Side-chain swaps in a minibinder for an Orc1/Cdc6 protein

The target is an Orc1/Cdc6 family replication initiation protein from Natronoarchaeaceae.

Target sequence: MSDVTERLTLLALVCLADQGETPAHAEKVSATCRTQLVDASVDPTDKAVVRRLKRLADTEYVDQTRIDDQSPVGKGNPAYRLAVDVETALEPFVTERQIAKVVESIESDGS

Starting binder sequence: LEELKEALRMVENHLRFLQKMEKDAERALREGAKFPGVTRIQLRVVRRNIARHKRVIAKLKRKIAEAEQ

Modelled complex:
Amino acid sequence: MSDVTERLTLLALVCLADQGETPAHAEKVSATCRTQLVDASVDPTDKAVVRRLKRLADTEYVDQTRIDDQSPVGKGNPAYRLAVDVETALEPFVTERQIAKVVESIESDGS
Amino acid sequence: LEELKEALRMVENHLRFLQKMEKDAERALREGAKFPGVTRIQLRVVRRNIARHKRVIAKLKRKIAEAEQ
């Protein structure tokens, strides 16, 4: 279990995307984690969620964009959305990476 | 050969985990999941992976049998 907060953050984006509420600012993603997904053993800070969103935006799963760029002062906060469909984003929650690699290796072995 | 047997153990163990996830998701939908849309998608992904793992297990067993002959 390498990073529970990162997995929770991605799941929050999946839920928001399913509800039609992305792109979403980090505050909304954090609120979703806190109010709808976290149990007592995992309660990430807003700062931790922001850090994970930035990491996820470097992956194939999440895109960062800017909302509110139409503001007169030009100050927009980063917003986040899935870069893949919900089904694809859910794959990592179903099968761990090492097992997925083993499965792919066996499937591709025609010999 | 030991690599194939270890892969088989890993995939078989994960299949059991997937089957538990399937049952838990089905129960959640019966009992009013908070996110029924996402849960239905997750169940579809889980079921696809169950079928995939079963096929891989069969292939691994065949490869192990061939290597032991």

All structures and binding effects here are computed estimates, still to be confirmed by experiment.

Mutant 1. Rank K34→P against the starting binder: which binds more strongly? Prediction: neither; they look equivalent. The binder's K34, in a loop, only grazes target T35 and Q36, and proline makes no lasting contact, so there was probably little to lose. The starting binder remains the working design.

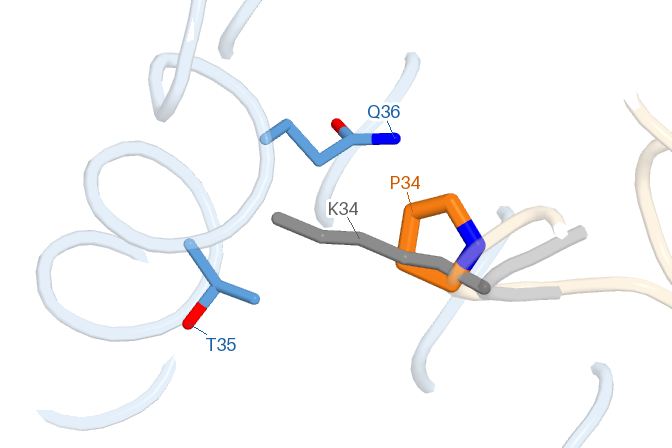
K34→P beside target T35 and Q36, with the old side chain gray, the new one orange and target residues blue. These views use one predicted model apiece and draw its polar contacts as dashes; the discussion ignores those that don't recur across predictions.

Mutant 2. Is H14→Y + F17→K harmful or helpful to the complex? Prediction: helpful. In the binder's first helix, tyrosine keeps histidine's hydrogen bond to the target's V94 backbone and its packing against T95 and I99, and also reaches E96. Lysine replaces a ring that hardly met V94 and forms a salt bridge with E96. This mutant alone cannot divide the credit, and both swaps enter the working design.

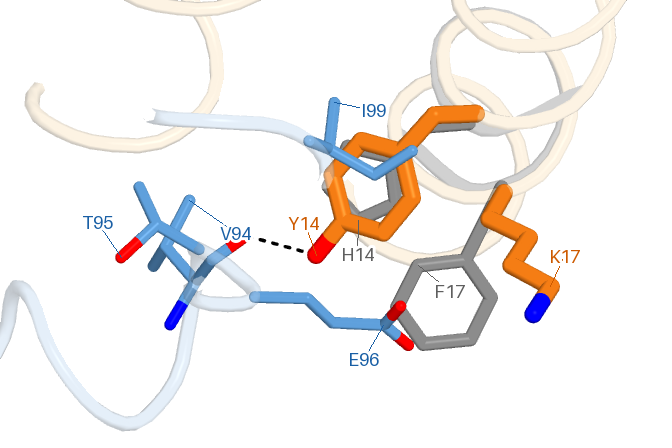
H14→Y + F17→K with target V94, T95, E96 and I99.

Mutant 3. With Q42→L + H53→F, would the complex be more or less stable? Prediction: more stable. In the binder's second helix, leucine rests against target L90, which glutamine only brushed. Phenylalanine spans target T95, I99 and V103, where histidine met only V103. Both put nonpolar side chains on a largely nonpolar surface, so either could contribute. Both are carried forward.

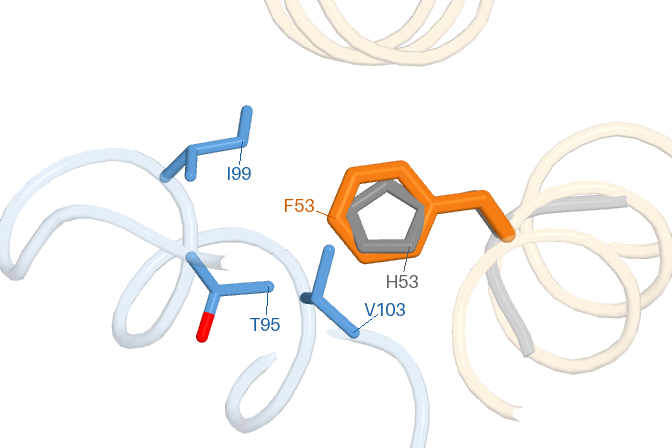
H53→F with target T95, I99 and V103.

Mutant 4. What does K34→Y + R48→Y do to binding strength? Prediction: it decreases. Tyrosine in the binder's loop finds the target's V38, but tyrosine at 48, in the second helix, gives up arginine's salt bridges to target E87 and E91 and touches nothing steadily. Losing a positive charge beside these glutamates is the likelier cause. Neither swap is kept.

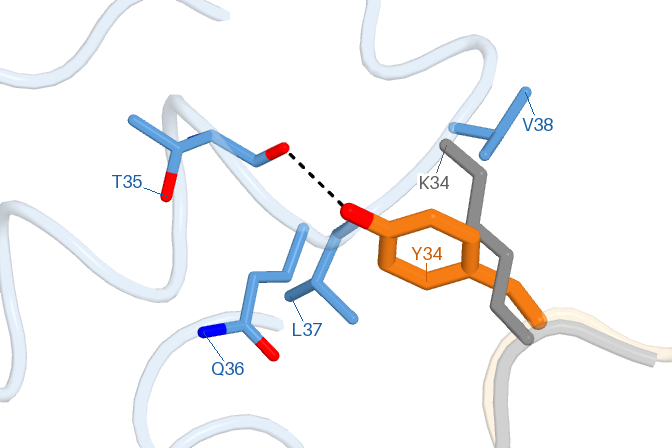
K34→Y with target T35, Q36, L37 and V38.

Mutant 5. Would you call F53→M a favourable change for binding? Prediction: no, unfavourable. Methionine holds on to target V103 but loses T95 and I99, and the binder's Y14 and K59 each lose a hydrogen bond to the target backbone. Being hydrophobic is apparently not enough here, as the broad ring covers more of the patch than a flexible chain does. F53 stays.

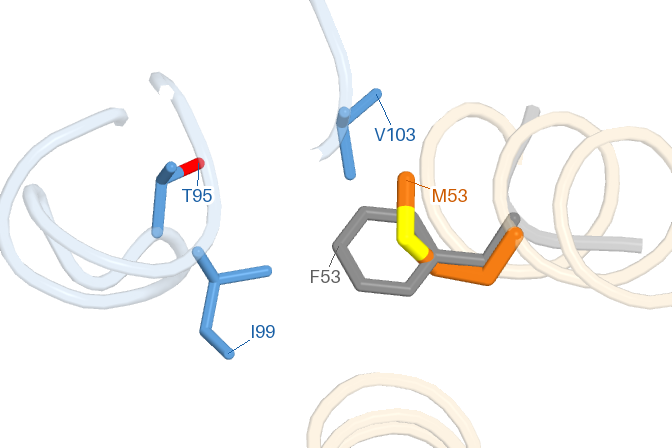
F53→M with target T95, I99 and V103.

Mutant 6. Does V38→I + R52→N raise, lower or preserve binding? Prediction: it lowers it. At binder position 38, in the second helix, isoleucine keeps target V14, C15 and D18 but loses L90, despite being larger. Farther along, asparagine trades arginine's salt bridge with target E107 for a hydrogen bond and no longer lies against V103. Either loss could matter, and both swaps are dropped.

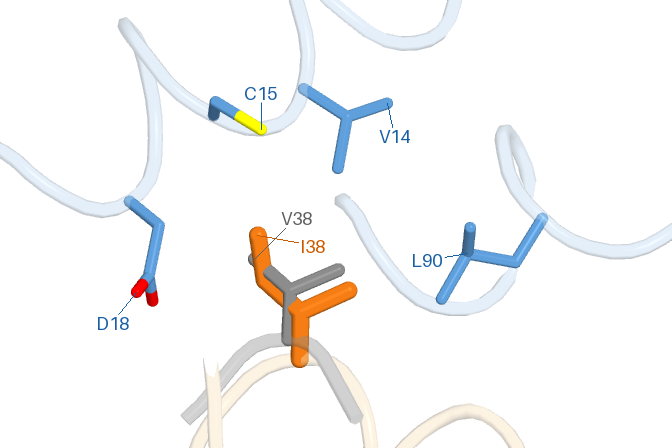
V38→I with target V14, C15, D18 and L90.

Mutant 7. Which binds more strongly, K17→I or the working design? Prediction: they look equivalent. Isoleucine loses the salt bridge to target E96 and gains no contact in return. That bridge seems to be worth little, perhaps because water competes for both charges, which points toward Y14 as the useful half of mutant 2. K17 stays.

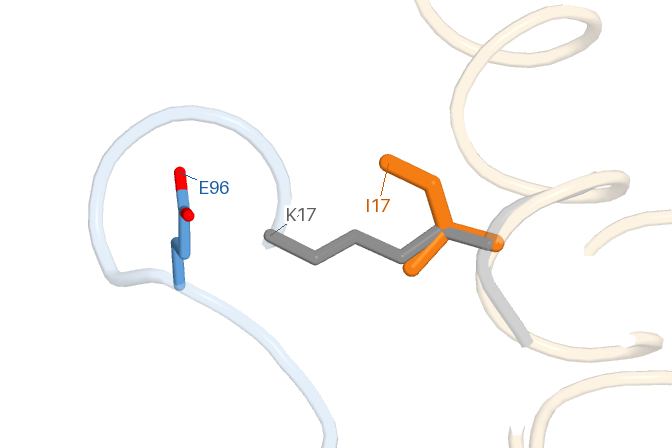
K17→I beside target E96.

Mutant 8. Does N49→H help or harm the complex? Prediction: it helps. In the working design, this asparagine in the second helix lies against target V94 and T95. Histidine keeps both, and also packs against and hydrogen-bonds to E91. A flat ring with polar nitrogens plausibly suits this meeting of nonpolar and acidic surface. H49 joins the working design.

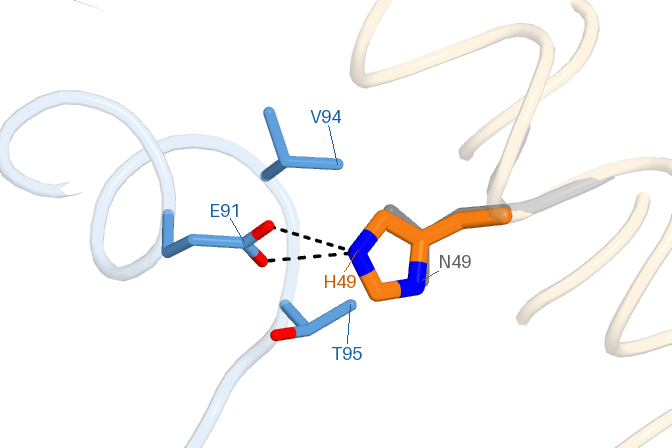
N49→H with target E91, V94 and T95.

Mutant 9. If R52→Y went into the binder, would the complex be more or less stable? Prediction: much less stable. Tyrosine still touches target V103 and hydrogen-bonds to E107, but the salt bridge is gone. The binder's Y14 and F35 also lose contacts some way off. Arginine's charge and flexible stem probably help seat the whole binder. R52 stays.

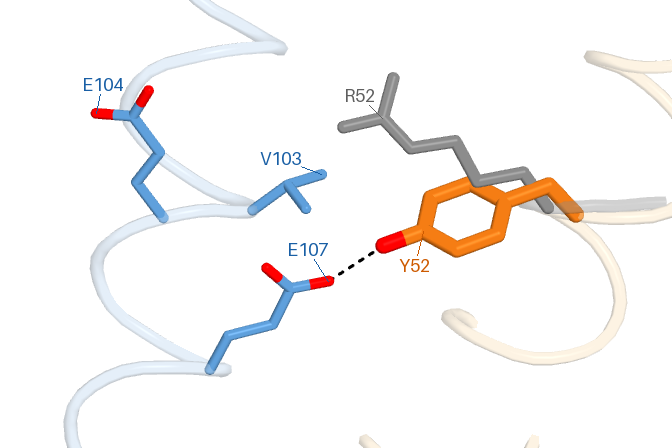
R52→Y with target V103, E104 and E107.

Mutant 10. How does Y14→H + I41→R affect binding strength? Prediction: it is about unchanged. Histidine keeps the target's V94 backbone and I99 but lets go of T95 and E96. Arginine at 41, in the second helix, loses target L90, retains V86 and E87, and adds a salt bridge to D18. A gain may be offsetting a loss, though both swaps could simply be neutral. Neither is adopted.

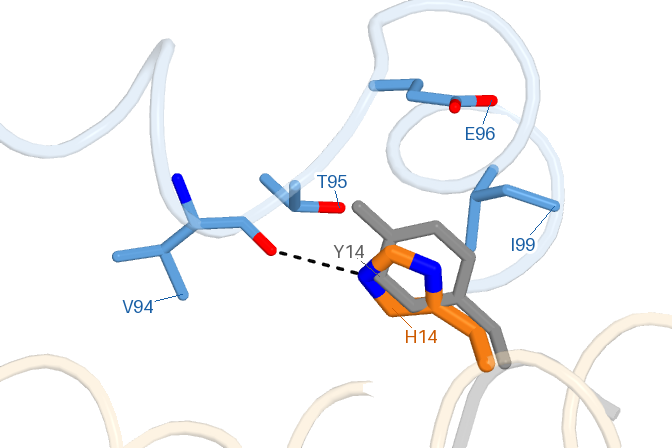
Y14→H with target V94, T95, E96 and I99.

Mutant 11. Could you say whether H49→K favours binding? Prediction: no, it is strongly unfavourable. Lysine forms a salt bridge with target E91 and still touches V94, but loses histidine's packing against E91 and T95. The binder's F53 comes away from T95 as well. Shape seems to count for more than charge at this position, so a new salt bridge need not be a gain. H49 stays.

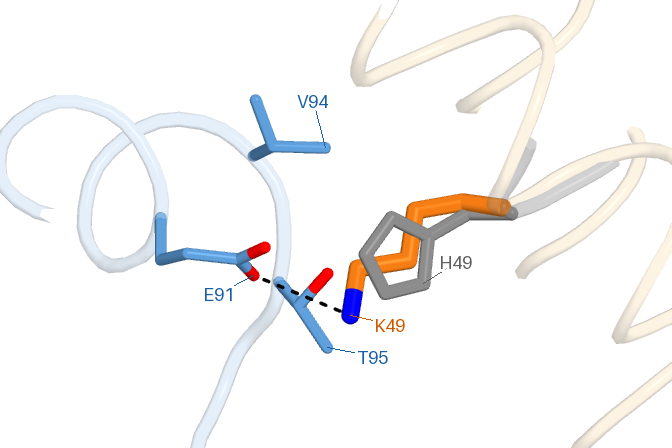
H49→K with target E91, V94 and T95.

Mutant 12. Is binding raised, lowered or preserved by V38→A + K63→V? Prediction: lowered. Alanine stays against target C15 and D18 and gains a backbone hydrogen bond to D18, but appears too short to reach V14 and L90. Valine at 63, late in the second helix, cannot replace lysine's salt bridge to target D109. The two losses cannot be separated, and the working design stands.

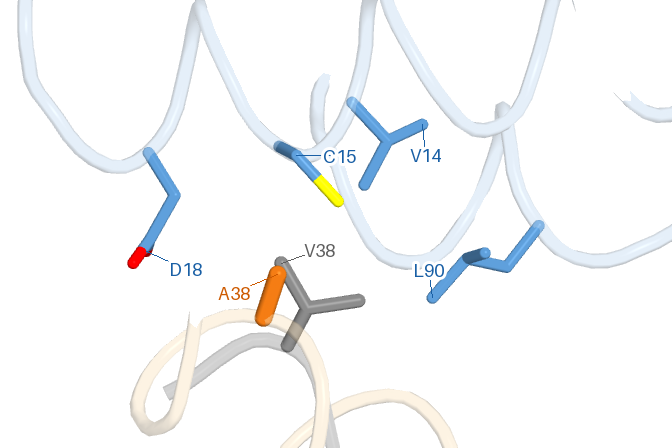
V38→A with target V14, C15, D18 and L90.

Mutant 13. Rank Y14→R + F53→L against the working design: which binds more strongly? Prediction: the working design does. Arginine keeps the target's V94 backbone and I99 but loses T95 and E96. Leucine merely skims V103, where phenylalanine also covered T95 and I99. The result fits the need for a ring at 53 suggested by mutant 5, although position 14 may share the blame. Both swaps are set aside.

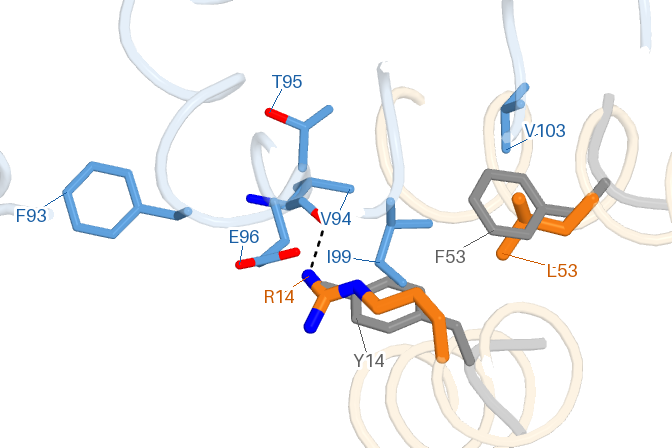
Y14→R + F53→L with target F93, V94, T95, E96, I99 and V103.

Mutant 14. Is Y14→E + F35→Y helpful or harmful to the complex? Prediction: very harmful. Glutamate retains only target I99, losing even the V94 backbone hydrogen bond that histidine, tyrosine and arginine all made. Its charge may also be repelled by target E96. In the binder's loop, tyrosine keeps target C15, Q19 and L37 but loses Q36. Position 14 is the stronger suspect, though it is not tested alone. Neither swap is kept.

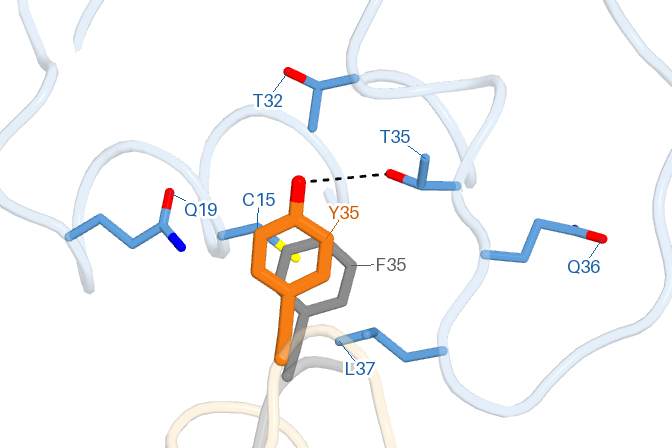
F35→Y with target C15, Q19, T32, T35, Q36 and L37.

Mutant 15. Would F35→M + K63→E make the complex more or less stable? Prediction: less stable. Methionine touches target C15 and L37 but misses Q19 and Q36, which the ring reached. Glutamate turns the salt bridge with target D109 into a glancing encounter between like charges. Either could explain the drop, and the working design is unchanged.

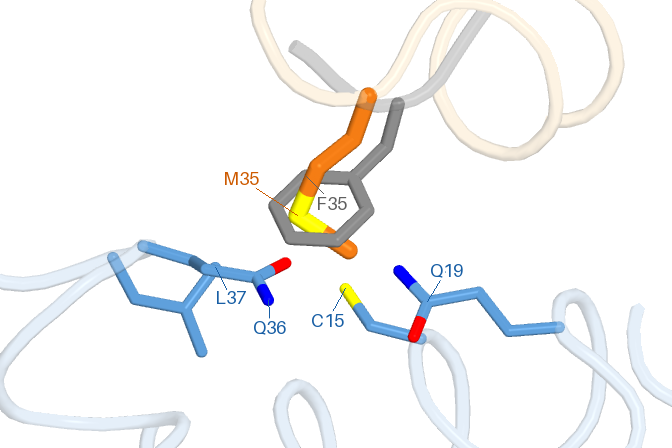
F35→M with target C15, Q19, Q36 and L37.

Mutant 16. What is the impact of K17→F on binding strength? Prediction: essentially none. The original phenylalanine gives up the salt bridge to target E96 and only grazes V94. Since this undoes half of mutant 2 at no evident cost, Y14 is the likelier source of that earlier gain. K17 is retained.

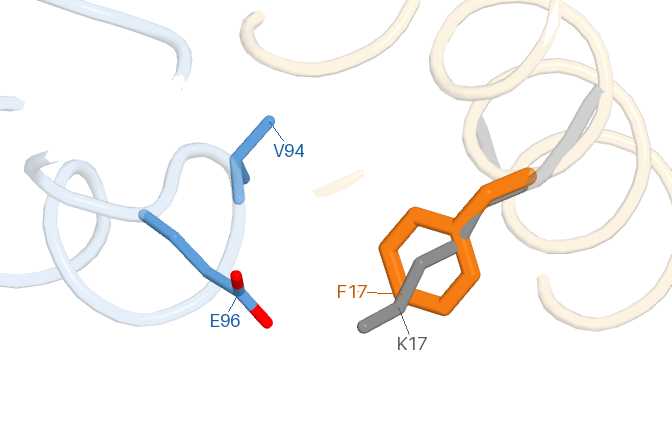
K17→F with target V94 and E96.

The best design overall is mutant 8, which carries H14→Y + F17→K + Q42→L + N49→H + H53→F. It is predicted to bind far better than the starting binder, and its modelled interface is confident.

Final binder sequence: LEELKEALRMVENYLRKLQKMEKDAERALREGAKFPGVTRILLRVVRRHIARFKRVIAKLKRKIAEAEQ

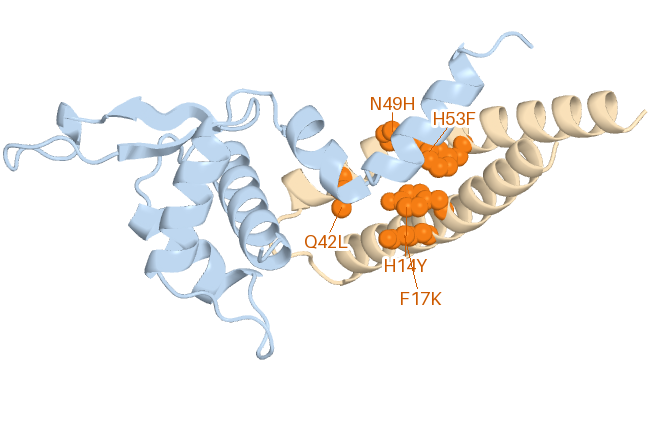
The final complex, with the target pale blue, the binder pale orange and the side chains that differ from the start as orange spheres.

What does this target want from a binder? The predictions favour rings over its patch of V94, T95, I99 and V103: phenylalanine at binder position 53, histidine at 49 to reach target E91 as well, and probably tyrosine at 14 to hydrogen-bond to the target backbone. Around the patch they favour positive side chains facing acidic ones, most clearly the binder's R52 against target E107 and, on the evidence of paired swaps, R48 against E87 and E91 and K63 against D109. Paired swaps also support keeping the binder's F35 and V38 on the surface around target C15. Binder positions 17 and 34 appear tolerant, and the value of L42 is unresolved.

The predictions argue against flexible chains in place of the rings at 49 and 53, against removing the charge at 52 and, less certainly, against glutamate at 14 or 63, close to the target's own acidic residues.